# Side-chain changes in a minibinder against a Dasania YfaZ family protein

A sheet of β-strands offers a binder a broad surface on which to fit its side chains. At this site on a YfaZ family protein from Dasania, the strands are rich in nonpolar residues and the adjoining loops carry charges. A 66-residue helical minibinder must accommodate both.

Target sequence: MTIKNLVKTIALCGLCMSYSAVADSFNLSVSDESFGIGASFDPVGENSSADINLLHDDDFDLLRIGFYVDVLPPESEAKTIHQLDLKLGLKGVVLESDFDDGMALAVGGSAELPVADKVSVYADLYYASGKLSFNDLENYQEWSLGVKAHVIKNGAISLGYGSIEVDTDSVNNAELEDGVVFKIAFGF

Starting binder: NNIFANEEDKQETIDFLELSIDIIKSLIKAIDNSKDGKSEKGKKIRKNLEIVLFILEIFLEIAKAQ

All structures and binding outcomes here are computational predictions, and none has been measured. Each variant is compared with the working design, the best so far, which stays unchanged unless stated.

## 1. Variant V52L+F59Y

V52L+F59Y ranks far lower. In the starting binder, both positions lie in helix 2, with V52 against target L28 and V30, and F59 against target F26 and F186. The variant cannot be placed reliably on the target, so no contacts explain the drop.

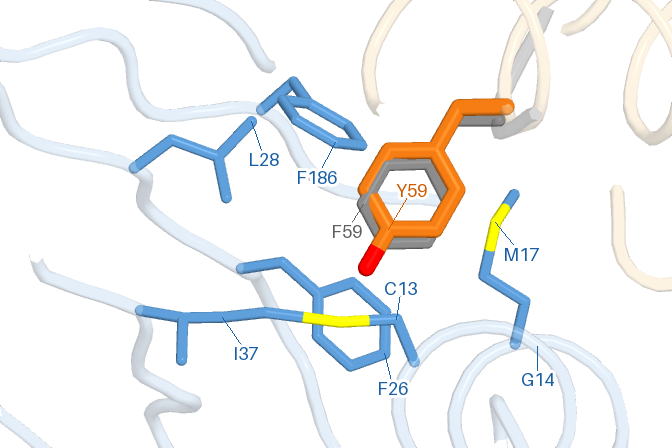
F59Y near target F26, L28 and F186, with the old side chain gray, the new one orange and target residues blue. In every panel, a dashed line is a polar contact in that particular model; some don't hold up in repeat predictions, and the text doesn't count them.

## 2. Variant N2H+F54E

N2H+F54E leaves the ranking essentially unchanged. Binder position 2, in the N-terminal loop, has no consistent target contact as either residue. Neither does F54 in helix 2, and its replacement only grazes target V7. Binder I62 gains a contact with target L15, without evident benefit.

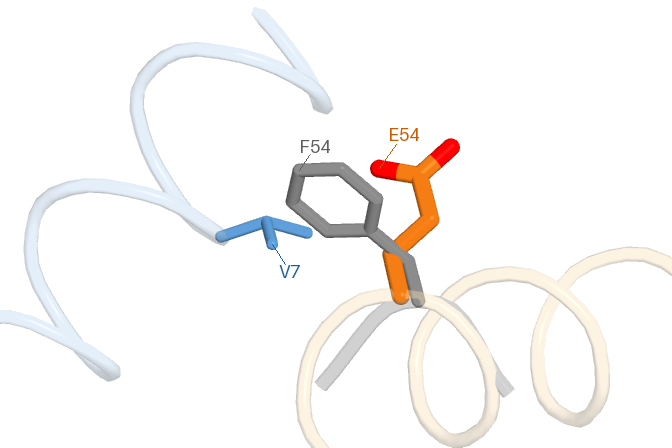
F54E with target V7.

## 3. Variant L17V+K44R

L17V+K44R is predicted to diminish binding. In helix 1, the shorter valine loses the contact L17 makes with target F186. In helix 2, arginine trades the salt bridge from K44 to target D57 for a salt bridge and backbone hydrogen bond to target D32. Binder K41 loses its own bridge to D32, so the new pairing may simply displace an existing one.

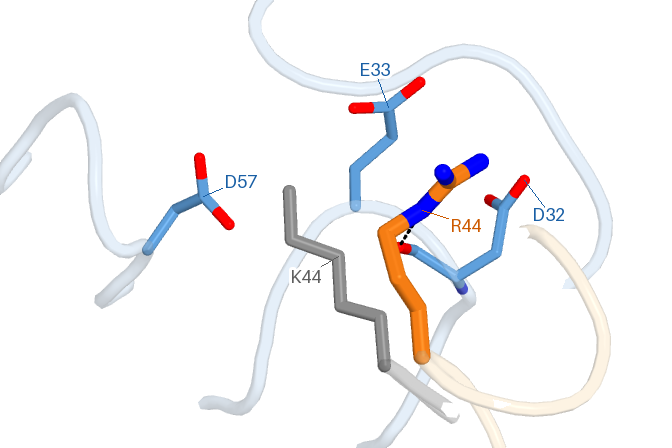
K44R with target D32, E33 and D57.

## 4. Variant I3L+I51V

The calculation favors I3L+I51V, which becomes the working design. Both side chains keep their partners: loop residue 3 rests on target F188, and residue 51 in helix 2 on target F35. Binder K44 gains a hydrogen bond to the backbone of target E33. The nonpolar groups may fit their aromatic partners better, though neither change can be credited alone.

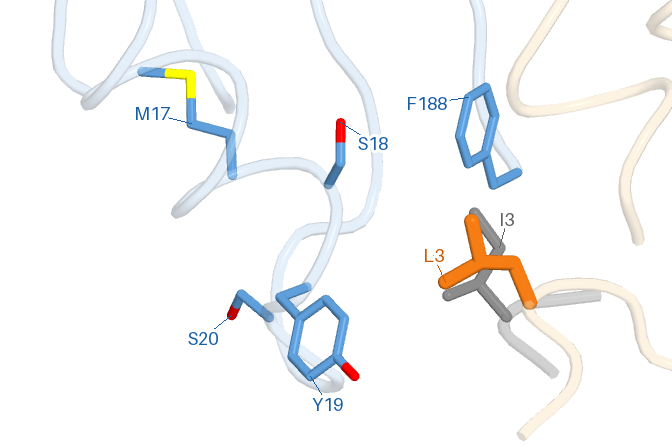
I3L with target F188, M17 and Y19.

## 5. Variant V51I+F59Y

V51I+F59Y ranks lower. The restored isoleucine still meets target F35, and tyrosine retains target F26 and F186, so the contacts offer no clear explanation. A hydroxyl may be poorly suited to these nonpolar neighbors, but undoing I51V could also contribute.

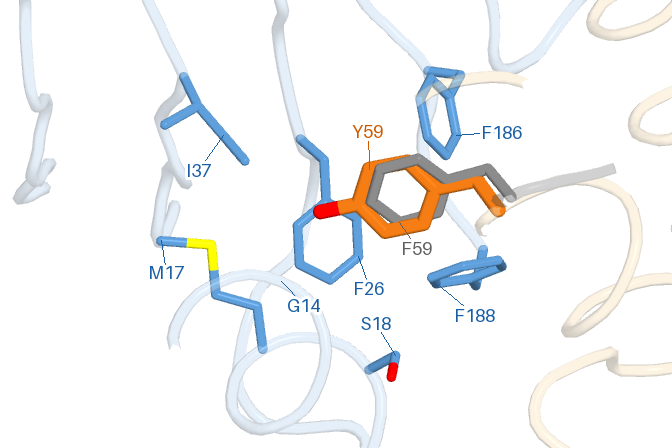
F59Y with target F26, F186 and F188.

## 6. Variant E12M+L49V

Predicted binding is about the same with E12M+L49V. Residue 12 in helix 1 still touches target I152, and residue 49 in helix 2 still touches target V30. Binder L56 gains target I184, while binder N48 loses its hydrogen bond to the backbone of target S34, shifts that may offset each other.

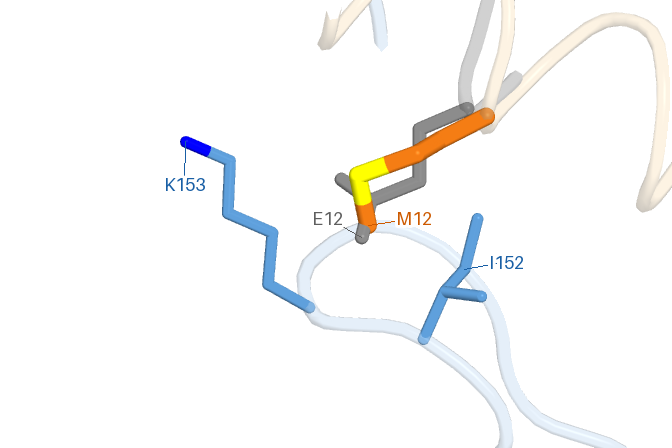
E12M with target I152 and K153.

## 7. Variant E12R+F16I

E12R+F16I is predicted to bind much more weakly. In helix 1, F16 spans target V151, I152, G155, A156, I157, I184 and F186, whereas isoleucine keeps only I152, G155 and F186. Arginine brings a positive charge near target K153, which loses its salt bridge to binder D9. Binder K44 also loses its hydrogen bond to target E33, and binder F59 leaves target F26. Reduced packing and repulsion are both plausible causes.

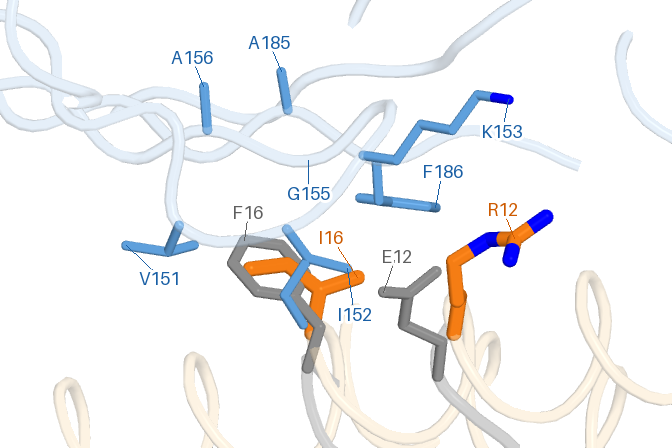
F16I and E12R with target V151, I152, K153 and F186.

## 8. Variant E12Y+L27K

The calculation disfavors E12Y+L27K. Tyrosine only brushes target I152, against which E12 packs. Lysine keeps the contact of L27 in helix 1 with target F182, but sets a charge beside a nonpolar ring, which may be costly. The hydrogen bond from binder K44 to target E33 also disappears.

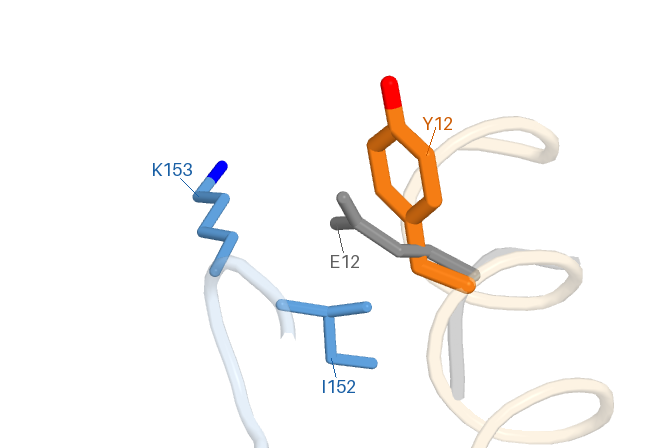
E12Y with target I152 and K153.

## 9. Variant I45R+F59L

I45R+F59L ranks much lower. In helix 2, arginine replaces the packing of I45 on target D32 with a salt bridge, while leucine retains target F26 and F186. Binder L3 loses target F188, and binder T13 and K44 lose hydrogen bonds to the backbones of target G187 and E33. Such scattered losses suggest a shift in fit that outweighs the new bridge.

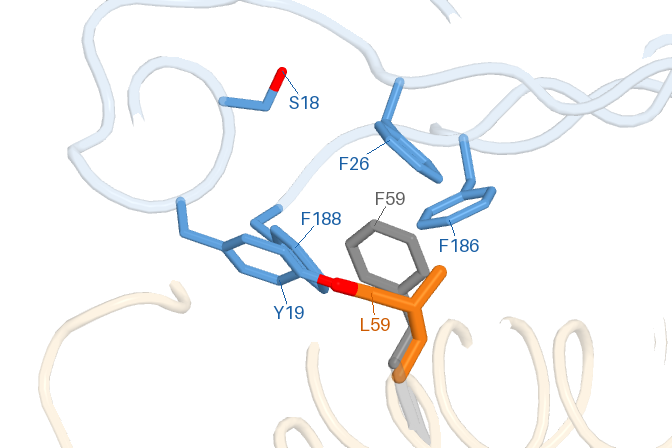
F59L with target F26, F186 and F188.

## 10. Variant I24V+K41E

Weaker binding is predicted for I24V+K41E. I24 in helix 1 sits firmly on target F182 and I184, which valine, one carbon smaller, scarcely reaches. In helix 2, glutamate abolishes the packing and salt bridge of K41 with target D32, as expected for two acids. Either loss could account for the decline.

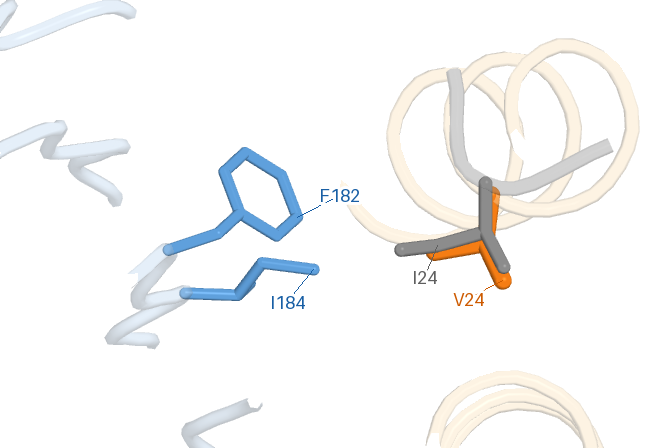
I24V with target F182 and I184.

## 11. Variant L3S+F59W

L3S+F59W is strongly disfavored by the calculation. Small, polar serine gives up the contact of L3 with target F188. Tryptophan keeps target F26 and F186 and adds target L28 and I37. This wider reach either fails to compensate for the loop's loss or itself crowds the interface.

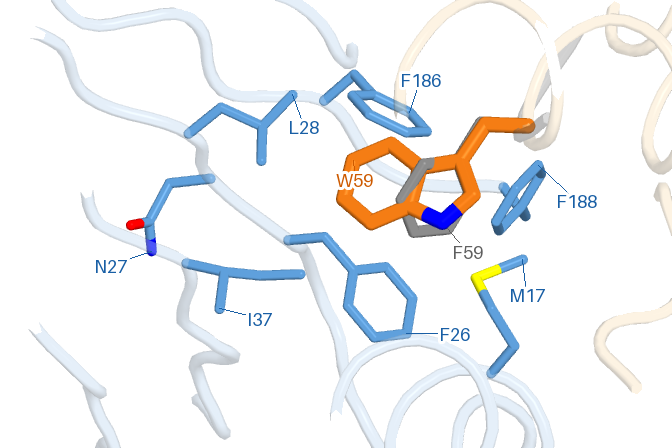
F59W with target F26, L28, I37 and F186.

## 12. Variant N1V+F16Y

N1V+F16Y ranks lower. The binder's first residue stays clear of the target in both forms. Tyrosine preserves most of the packing of F16 and hydrogen-bonds to the backbones of target A156 and A185, while binder T13 loses its bond to target G187. The new bonds may not repay the cost of burying a hydroxyl.

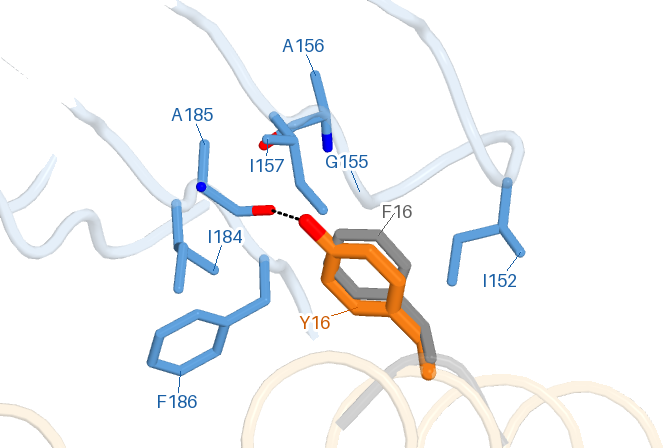
F16Y with target I152, A156, A185 and F186.

## 13. Variant N2H+I45L

N2H+I45L is predicted to boost binding greatly and becomes the working design. Histidine again has no stable target contact. Leucine keeps target D32 and also reaches target S31, while binder L56 gains target I184. Since N2H also appears in neutral variant 2, leucine's different branching is the likelier cause, perhaps seating helix 2 better, although it is never tested alone.

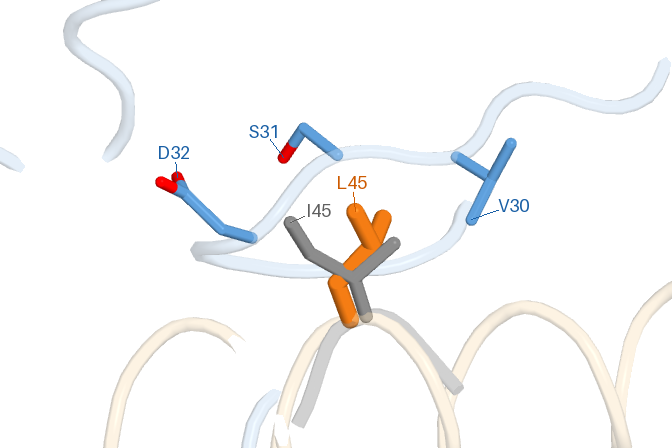
I45L with target V30, S31 and D32.

## 14. Variant F4Y+V52L

Predicted binding diminishes sharply with F4Y+V52L. In the binder's loop, tyrosine loses the contact of F4 with target F188. Leucine adds target F35 to the L28 and V30 contacts of V52. Binder N48 and I55 gain packing partners, but binder I23 leaves target F182. Variant 1 also carries V52L and falls steeply, suggesting that extra bulk here disturbs the fit.

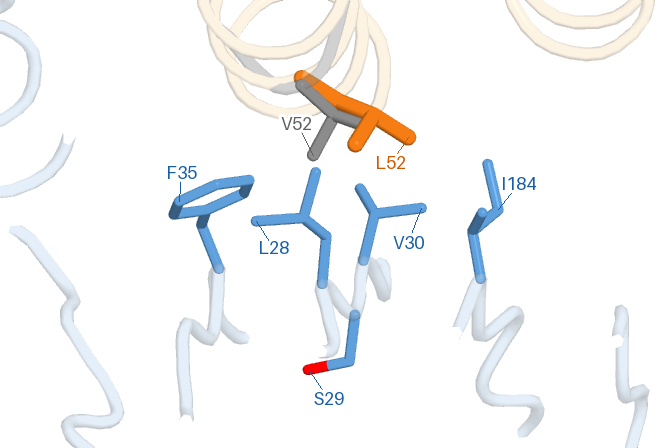
V52L with target L28, V30 and F35.

## 15. Variant E12Q+F16I

E12Q+F16I is predicted to bind more weakly. Glutamine packs on target I152, which E12 only skims in this working design. Isoleucine keeps just target I152, G155 and I157 from the broad footprint of F16, although binder L19 also reaches I157. Together with variant 7, this suggests that a branched aliphatic group cannot replace the ring.

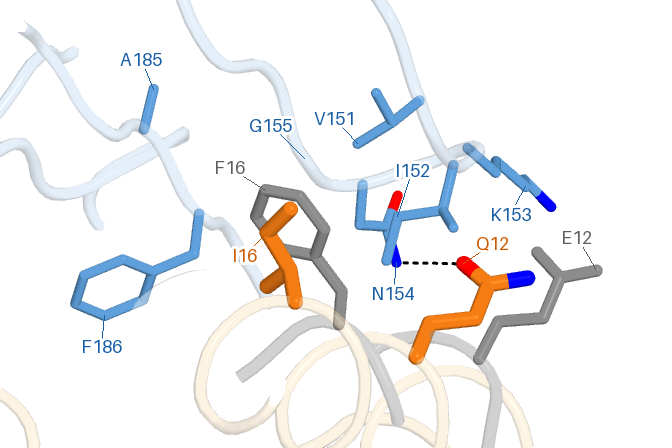
F16I and E12Q with target V151, I152, K153 and F186.

## 16. Variant T13M+L27M

T13M+L27M ranks higher and is carried forward. In helix 1, M13 gives up threonine's hydrogen bond to the backbone of target G187, keeps target F188, and adds target I152, N154 and F186. M27 restores contact with target F182, which L27 no longer holds steadily, and binder E12 settles against target I152. Methionine's flexible reach plausibly helps at either position.

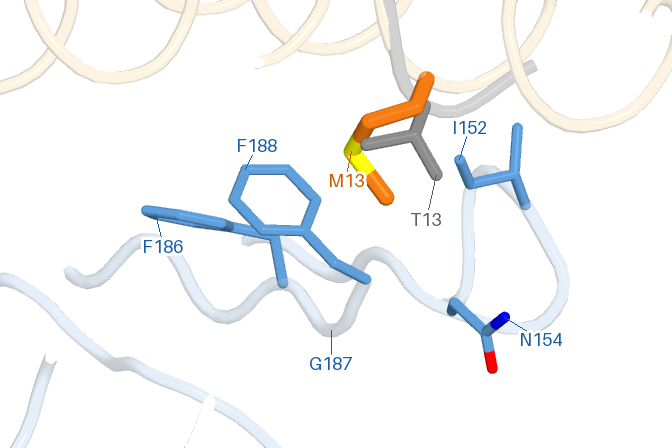
T13M with target I152, N154, F186 and F188.

## The resulting design

The best design is variant 16, carrying N2H+I3L+T13M+L27M+I45L+I51V. It ranks far above the start, and its interface is predicted with confidence.

Final binder: NHLFANEEDKQEMIDFLELSIDIIKSMIKAIDNSKDGKSEKGKKLRKNLEVVLFILEIFLEIAKAQ

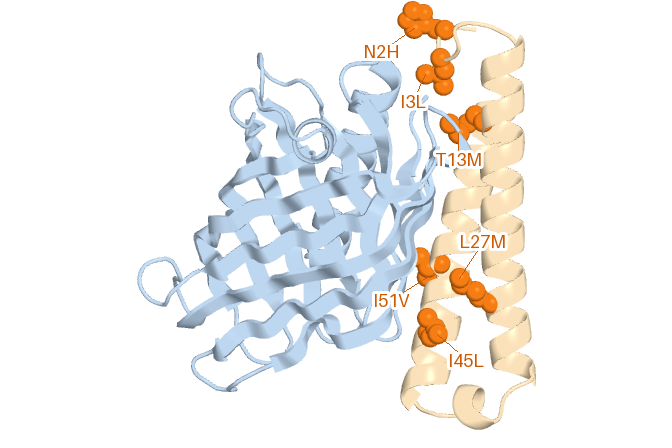
The final complex, with the target pale blue, the binder pale orange and side chains that differ from the start as orange spheres.

## What the predictions favor

Because changes come in pairs, preferences at single positions are inferences. The predictions favor closely fitted nonpolar side chains. In helix 1, these are phenylalanine at 16, spanning target I152, I157 and F186, methionines at 13 and 27, and full-length L17 and I24. Binder L3 and F4 cover target F188. In helix 2, they are leucine at 45 beside target S31 and D32, compact valines at 51 and 52 over target F35, L28 and V30, and phenylalanine at 59 against target F26 and F186.

At the acidic loops, the favored design keeps binder K41, K44 and K47 paired with target D32, D57 and D58, and binder N48 hydrogen-bonded to the backbone of target S31 and S34.

The calculations argue against replacing binder F4, F16 or F59, even with tyrosine, and against enlarging V52 or shortening L17 and I24. They also caution against polar or charged residues at binder positions 3, 27 and 45, and against like charges facing target D32 or K153.